The binder covers a patch of TonB made of β-strands and neighbouring loops, where hydrophobic side chains lie among polar and charged ones. This TonB comes from an unclassified Arsenophonus, and the binder is a 125-residue nanobody.

Target: MSKLASDDHVGVNNNQQTNQIASSSIAIDGPRALRIQHPDYPDRARKLGKEGYVNVLYDIDENGRVVNLEVVDSSPRGLFEREVKRAMNRWYYEKIPAKGLKKTFLFKIDGSINLS

Starting nanobody: QVQLVESGGGSVQAGGSLRLSCAASGRRVSIYDIAWFRQAPGKERENVAVISWVGGSTYYAESVKGRFTISRDNAKNTVYLQMNSLKPEDTAVYYCAARFLSNPDYDDPSNWDYWGQGTQVTVSS

Structure prediction before any mutation:
Amino acid sequence: MSKLASDDHVGVNNNQQTNQIASSSIAIDGPRALRIQHPDYPDRARKLGKEGYVNVLYDIDENGRVVNLEVVDSSPRGLFEREVKRAMNRWYYEKIPAKGLKKTFLFKIDGSINLS
Amino acid sequence: QVQLVESGGGSVQAGGSLRLSCAASGRRVSIYDIAWFRQAPGKERENVAVISWVGGSTYYAESVKGRFTISRDNAKNTVYLQMNSLKPEDTAVYYCAARFLSNPDYDDPSNWDYWGQGTQVTVSS
């Protein structure tokens, strides 16, 4: 069973107290990620102090590659999606096909881009 | 971002039935876990039922098991809570909630990202 990844230390902008978690993995026997590239923070968003999120749905094919990647929700719209797609197109997983995987990317100015 | 609006609340005699609806907009309801919570005056908000986005698995609180049924109609982008054999202790404001990432803990409201405004259900003796 994979350990549930807790989010990063900043706890998360405690203003919400509920924003962490990444239980991107409820301990299941799906493919593990073998190489993950984090998205870059877009320069314009950083300069303007914009924070946000991107929620994606995707599958893993028999070659361990991300396929059928769909941005299903994001805010602000249009600001972070490209960097998420660029990063995920380079991800590599175990060669165990899987459907319906989800990730949330949090873009926070004073910390990092958090994956869940 | 998904927006949720509840409807179908009202007053009913004990033993009666109501069906609540949670209409989603902005995003497809099928990609979220959806829950119903309720809050009676002076009490904490408590989970009543959950329908998982994967496979449509359901969970029910012990107090409503066998009487309430949660279901999802993806074509109408709506989740329902059918409440049968209602009791006065079911009186509460009922809220629909959604979350994008699944979590084994259904009960903690902080694990739910989006909330409707609630609909009142009153069950009289």
């Amino acid at each position: 069973m994979s350990k549930l990844a807790s989010d990063d230390h900043v706890g998360v902008n405690n203003n919400q107290q509920t924003n962490q978690i990444a239980s991107s993995s409820i301990a299941i026997d799906g493919p593990r990620a073998l190489r993950i590239q984090h998205p870059d923070y877009p320069d314009r968003a950083r300069k303007l102090g914009k924070e946000g999120y991107v929620n994606v749905l995707y599958d893993i094919d028999e070659n361990g590659r991300v396929v059928n990647l769909e941005v299903v929700d994001s805010s602000p719209r249009g600001l972070f999606e490209r960097e998420v797609k660029r990063a995920m197109n380079r991800w590599y997983y175990e060669k165990i096909p899987a459907k319906g995987l989800k990730k949330t990317f949090l873009f926070k100015i004073d910390g990092s881009i958090n994956l869940s | 971002q998904v927006q949720l609006v509840e409807s179908g609340g009202g007053s009913v005699q004990a033993g009666g039935s109501l069906r609540l609806s949670c209409a989603a907009s902005g995003r497809r309801v099928s990609i979220y876990d959806i829950a119903w919570f309720r809050q009676a005056p002076g009490k904490e908000r408590e989970n009543v039922a959950v329908i998982s986005w994967v496979g449509g698995s359901t969970y029910y609180a012990e107090s409503v098991k066998g009487r309430f049924t949660i279901s999802r109609d993806n074509a109408k982008n709506t989740v329902y809570l059918q409440m049968n054999s209602l009791k006065p202790e079911d009186t509460a404001v009922y809220y629909c909630a959604a979350r994008f990432l699944s979590n084994p803990d259904y009960d903690d409201p902080s694990n739910w990202d989006y909330w409707g405004q609630g609909t009142q259900v009153t069950v009289s003796s």

On the target, the strands contribute Y53, N55 to L57, E70 to S74 and K102 to T104, while the loops add K3, H9, G100 and S116. Numbering runs sequentially along each chain, with no antibody scheme. All structures and binding changes here come from a prediction model's assessment of each variant, and none is measured. Every mutation is made in the best nanobody so far, called the template.

## Design 1: R28M, S102W, S110N

Which label fits R28M, S102W and S110N together: beneficial, detrimental or neutral?

Prediction: Detrimental. CDR1 loses a positive charge, and CDR3 trades small serines for a bulky indole and an amide. Neither this design nor the starting nanobody is placed reliably on TonB, so contacts cannot explain the decline. The start remains the template.

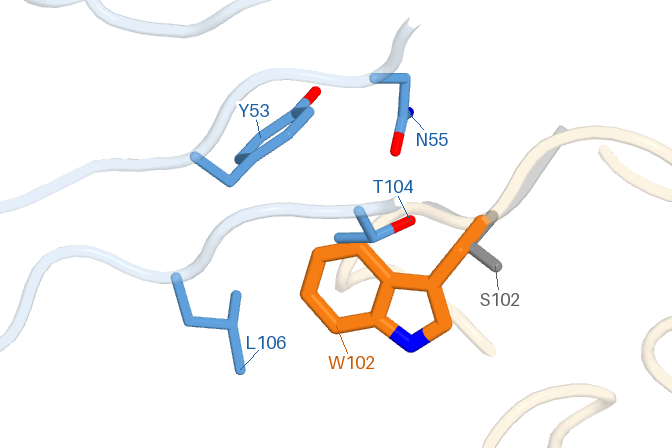
S102W near target Y53, N55, T104 and L106, with the old binder overlaid on the new pose, the old side chain gray, the new one orange and target residues blue. In every panel, a dashed line is a polar contact in that particular model; the description keeps to bonds found in a majority of the models.

## Design 2: L101Q

Is the L101Q variant predicted to improve on the template?

Prediction: No, it is a step backward. Glutamine puts a polar amide in place of a hydrophobic side chain in CDR3. The pose is uncertain with either residue, and the leucine stays.

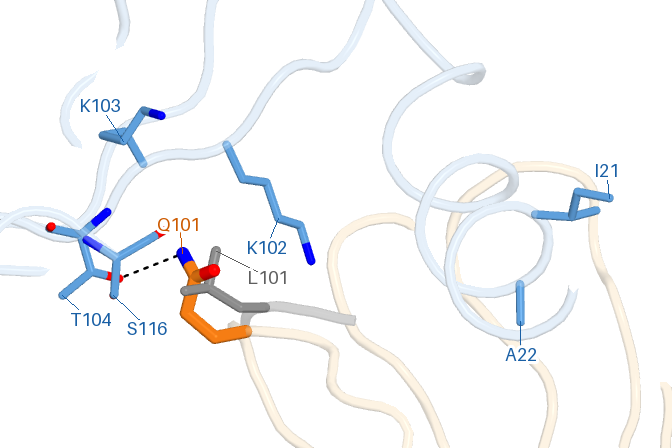
L101Q with target I21, A22, K102, K103, T104 and S116.

## Design 3: I31L, L101F, Y114A

Do I31L, L101F and Y114A weaken or strengthen binding to TonB?

Prediction: They weaken modelled binding. A side-chain branch moves in CDR1, while CDR3 gains an aromatic ring at 101 and loses one at 114. Their effects cannot be separated, and none is kept.

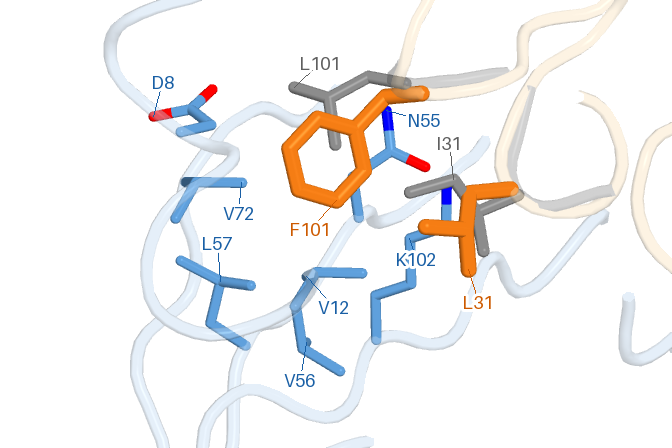
L101F and I31L near target N55, L57, V72 and K102, with the old binder overlaid on the new pose.

## Design 4: N103G

Does N103G make the nanobody stick better to the target?

Prediction: No, computed binding gets worse. Glycine removes an amide side chain from CDR3 and frees the backbone. A looser loop may be the cost, though there is no dependable pose to check this against. The template is unchanged.

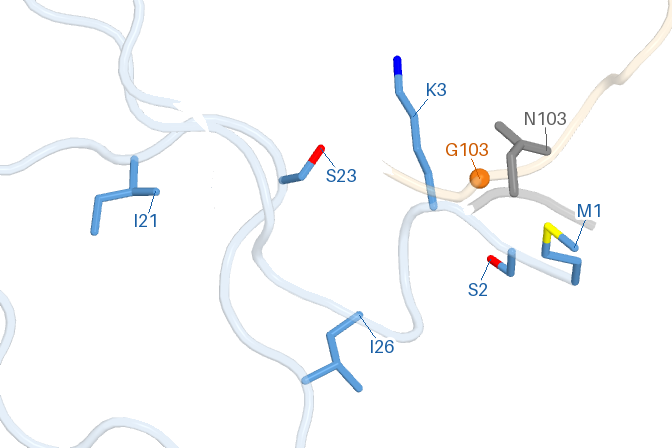
N103G with target M1, S2, K3, I21, S23 and I26.

## Design 5: L101Y

What would you expect L101Y to do to binding strength, if anything?

Prediction: Probably weaken it. Tyrosine brings a ring and a hydroxyl to CDR3. Like glutamine, it is more polar than leucine and fares worse in the starting nanobody, but no trustworthy contacts show why. It is set aside.

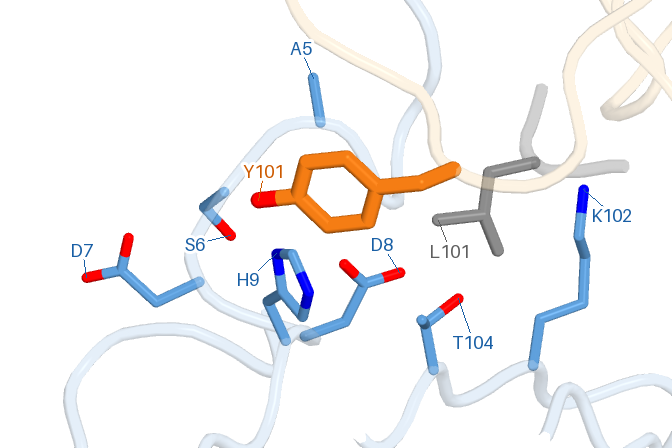
L101Y with target D7, D8, H9, K102 and T104.

## Design 6: W53S, N103G, P104E

Is the combination of W53S, N103G and P104E beneficial, detrimental or neutral?

Prediction: Detrimental. CDR2 gives up a large aromatic surface, and CDR3 becomes more flexible and more acidic. Since N103G is unfavourable alone, the result says little about the other two. The template stands.

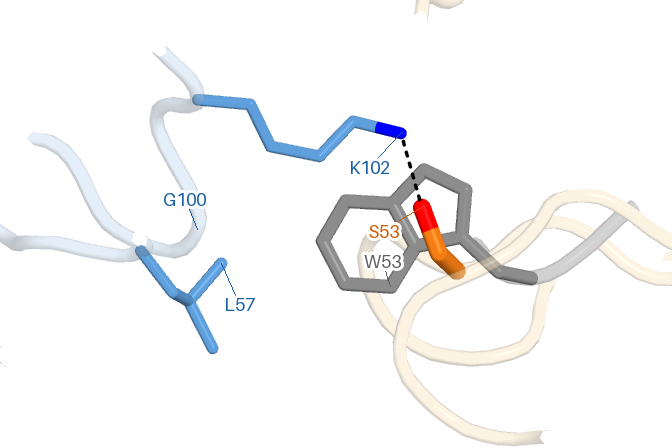
W53S with target L57, G100 and K102.

## Design 7: Y32V

Would Y32V be an improvement on the template?

Prediction: No, it loses ground. Valine keeps some hydrophobic character in CDR1 but lacks the reach and hydrogen-bonding hydroxyl of tyrosine. The uncertain placement leaves open which matters, and Y32 is retained.

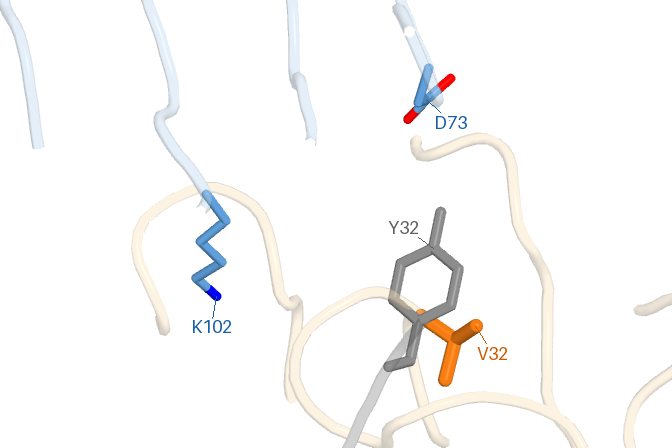
Y32V with target D73 and K102.

## Design 8: F100E, N103D

Do F100E and N103D strengthen binding or weaken it?

Prediction: They are expected to weaken it. Both add negative charge to CDR3, and one removes an aromatic ring. Carboxylates are costly to bury without partners, although the model does not establish that they are buried here. Both are dropped.

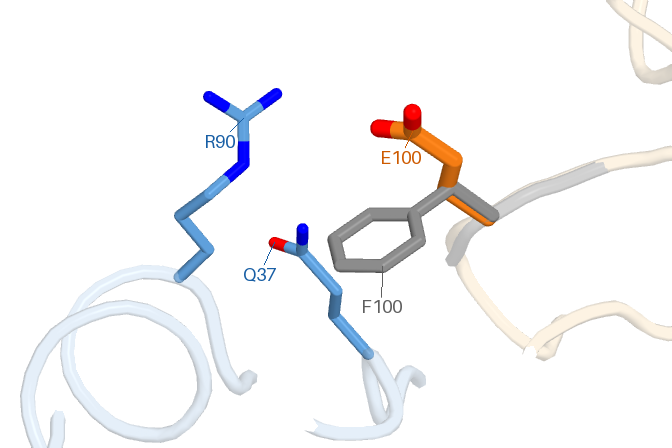
F100E near target Q37 and R90, with the old binder superposed on the new pose.

## Design 9: Y32S

Does Y32S give the nanobody a better hold on TonB?

Prediction: No, predicted binding is worse. Serine offers CDR1 a hydroxyl on a much shorter side chain. Together with Y32V, this suggests that the size or ring of tyrosine is useful, though the pose remains unresolved. The template keeps Y32.

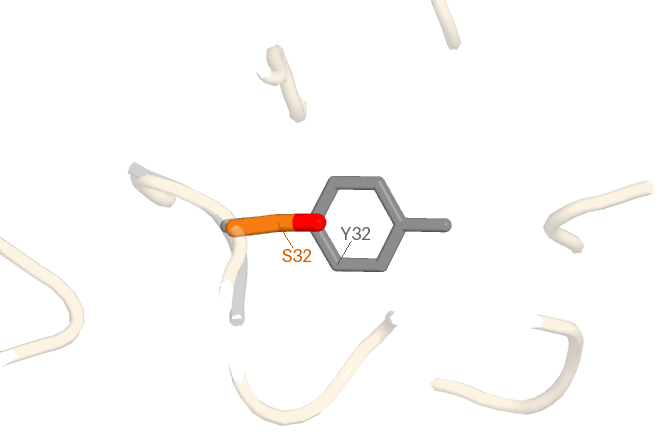
Y32S with the old binder superposed on the new pose and no target residue near enough to draw.

## Design 10: L101N

What is L101N likely to do to the strength of binding?

Prediction: Probably weaken it. Asparagine is close to leucine in size but polar. Alongside glutamine and tyrosine, it hints that the starting CDR3 prefers leucine here, for reasons no firm contact reveals. The mutation is not kept.

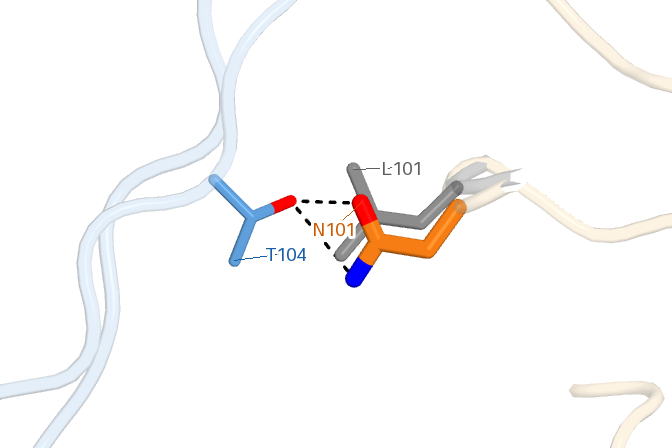
L101N near target T104, with the old binder laid over the new pose.

## Design 11: F100L, L101K

How would you label F100L with L101K: beneficial, detrimental or neutral?

Prediction: Detrimental. A hydrophobic pair in CDR3 loses its ring and acquires a positive charge. The model settles on no clear binding position, and either mutation could be responsible. Neither carries forward.

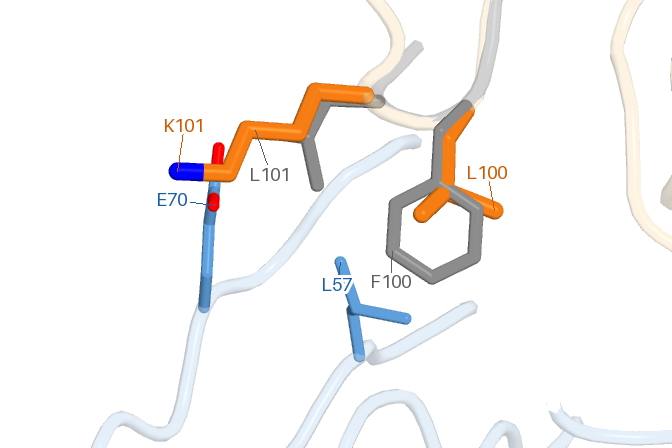
F100L and L101K near target L57 and E70, with the old binder laid over the new pose.

## Design 12: F100Y, S102N, S110H

Does the variant with F100Y, S102N and S110H improve on the template?

Prediction: No, it falls behind. CDR3 gains a hydroxyl on its ring at 100 and larger polar groups at 102 and 110. Their target partners cannot be assigned, and the start is still the template.

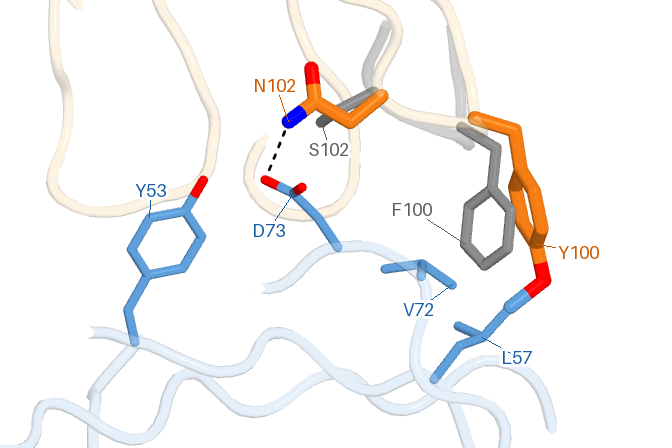
F100Y and S102N near target Y53, L57, V72 and D73, with the old binder overlaid on the new pose.

## Design 13: R27I, F100A

Is binding weaker or stronger with R27I and F100A?

Prediction: Weaker in the model. CDR1 exchanges a charged arginine for a hydrophobic isoleucine, and the aromatic side chain at 100 in CDR3 shrinks to a methyl. The placement is too doubtful to supply a cause, and both mutations are discarded.

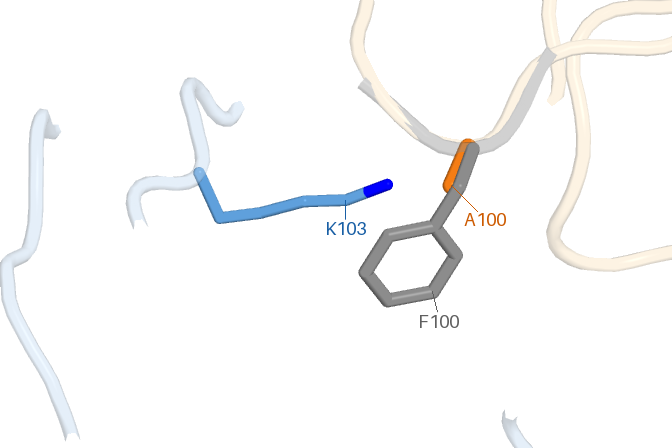
F100A near target K103, with the old binder overlaid on the new pose.

## Design 14: G26V

In your view, does G26V make the nanobody stick better?

Prediction: Yes, it greatly improves predicted binding. The nanobody now takes a definite pose, yet V26 in CDR1 makes no lasting contact with TonB, so direct packing does not explain the gain. Valine restricts the backbone far more than glycine, and it may hold CDR1 in a shape that lets its neighbours engage. The G26V design becomes the template.

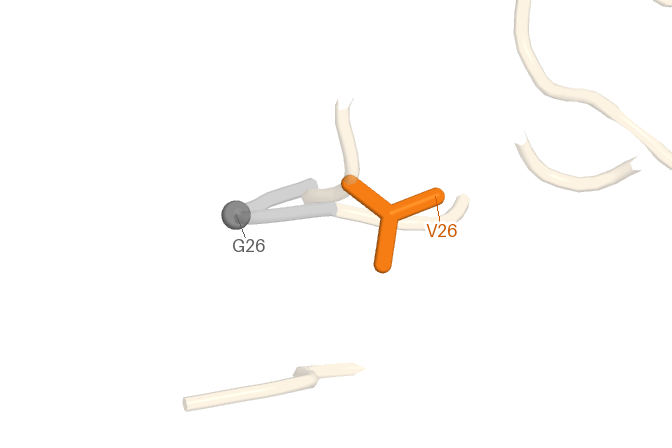
G26V with the old binder superposed on the new pose and no target residue within drawing range.

## Design 15: I31V, D113N

What effect, if any, would you expect from I31V and D113N?

Prediction: They probably strengthen binding. In the template, I31 of CDR1 rests against target V72, and its backbone hydrogen-bonds to target K102. Valine, one carbon smaller, keeps the backbone bond but gives up that packing. D113N removes a negative charge from CDR3, with neither residue steadily touching TonB.

The pose shifts, so that binder Y32 gains a hydrogen bond to target D73 and binder W53 settles against target L57. A hydroxyl suits a carboxylate and an indole suits a leucine, so these contacts plausibly account for the gain. Neither mutation can be credited alone, and both join G26V in the template.

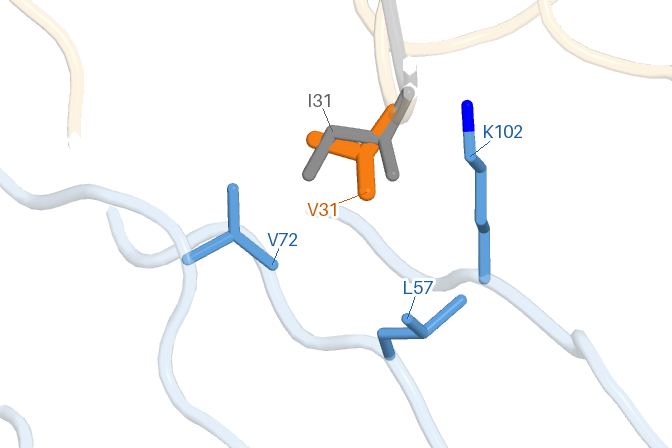
I31V with target L57, V72 and K102.

## Design 16: F100Y, S110Y, W112F

Are F100Y, S110Y and W112F together beneficial, detrimental or neutral?

Prediction: Strongly detrimental. Binder F100 in CDR3 lies against target N55, V56, V72 and K102, with a backbone hydrogen bond to that lysine. Tyrosine preserves these contacts and adds hydrogen bonds to the backbone of target V56 and L57. CDR3 positions 110 and 112 have no persistent target contact before or after.

However, the nanobody moves, and its Y32 and Y114 both lose their hydrogen bonds to target D73. That loss may outweigh the local gain, though which mutation causes it is unknown. The template stays as it is.

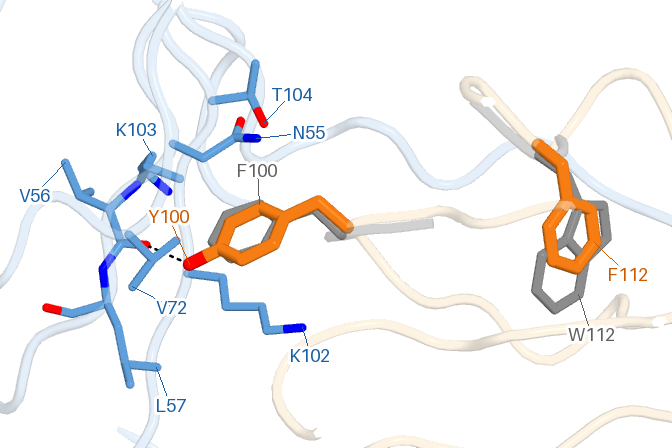
F100Y and W112F with target N55, V56, L57, V72 and K102.

## Design 17: S102A, S110L

Is the design with S102A and S110L an improvement on the template?

Prediction: No, it is a step backward. Two CDR3 serines become nonpolar, and neither position holds a stable contact with TonB in either design. Again the pose shifts, and binder Y32 and Y114 let go of target D73. Residues outside the interface may thus help position those within it. Neither mutation is adopted.

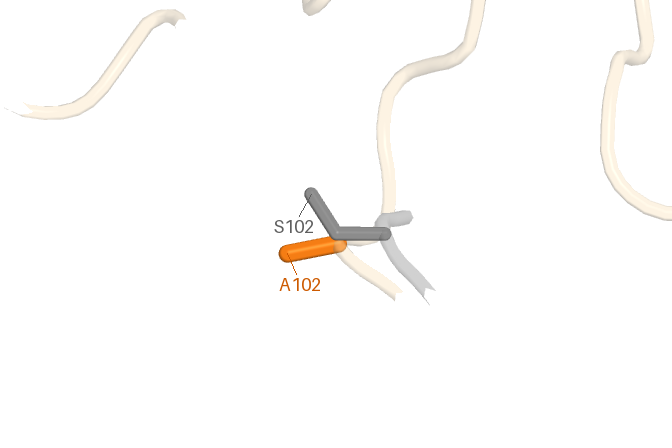
S102A with no target residue close enough to show.

## Design 18: L101Q, S102P, D105N

Do L101Q, S102P and D105N weaken or strengthen binding?

Prediction: They strengthen modelled binding. In CDR3, L101 leans on target D8, K102 and T104, whereas Q101 hydrogen-bonds to target T104, a suitable polar partner for an amide. Binder S102 has no regular contact, and P102 only grazes target K3 and K102. Position 105 loses its charge and has no steady partner in either form.

L101Q alone is unfavourable in the starting nanobody, so its value may depend on the established pose or on proline stiffening the loop. The gain could also come from the other two mutations. All three are kept.

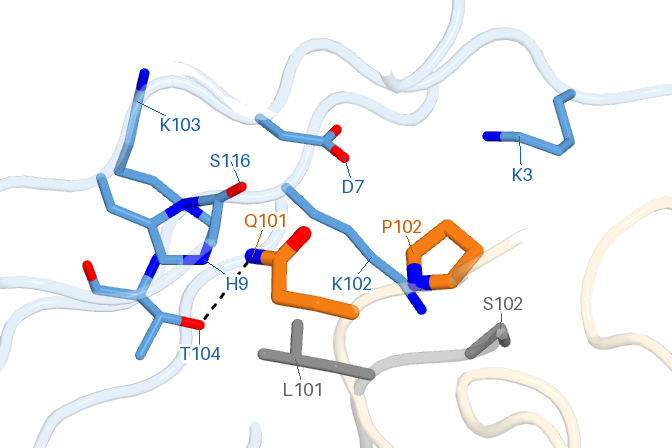
L101Q and S102P with target K3, H9, K102, K103 and T104.

## What the predictions favour

Design 18 is the best overall, carrying G26V, I31V, L101Q, S102P, D105N and D113N. It is predicted to bind far better than the start, with moderate confidence in its interface.

Final nanobody: QVQLVESGGGSVQAGGSLRLSCAASVRRVSVYDIAWFRQAPGKERENVAVISWVGGSTYYAESVKGRFTISRDNAKNTVYLQMNSLKPEDTAVYYCAARFQPNPNYDDPSNWNYWGQGTQVTVSS

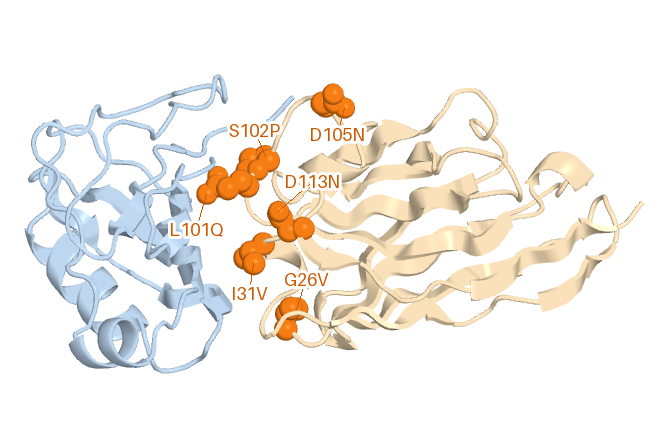
The whole final complex, with TonB pale blue, the nanobody pale orange and side chains that differ from the start as orange spheres.

The predictions favour aromatic and hydrophobic side chains over the target's strands. Binder F100 covers target N55, V56, V72 and K102, and binder W53 meets target L57, G100 and K102. In this final pose, binder V31 and Y32 both touch target V72, while the backbones of binder V31 and F100 hydrogen-bond to target K102.

Around this core, they favour matched polar groups. Binder Y32 and Y114 hydrogen-bond to target D73, with Y114 also reaching target Y53 and N55, and binder V2 rests against that same aspartate. Binder R27 bonds to the backbone of target V71, binder R28 forms a salt bridge with target E70, and binder Q101 bonds to target T104. Valine at binder position 26 gives the clearest single gain, apparently through loop shape.

The changes to avoid are small side chains at binder position 32 and combinations that pull the tyrosines off target D73. Replacing binder F100 or S110 also calls for caution: every design that does so is predicted to bind worse, although neither is changed alone.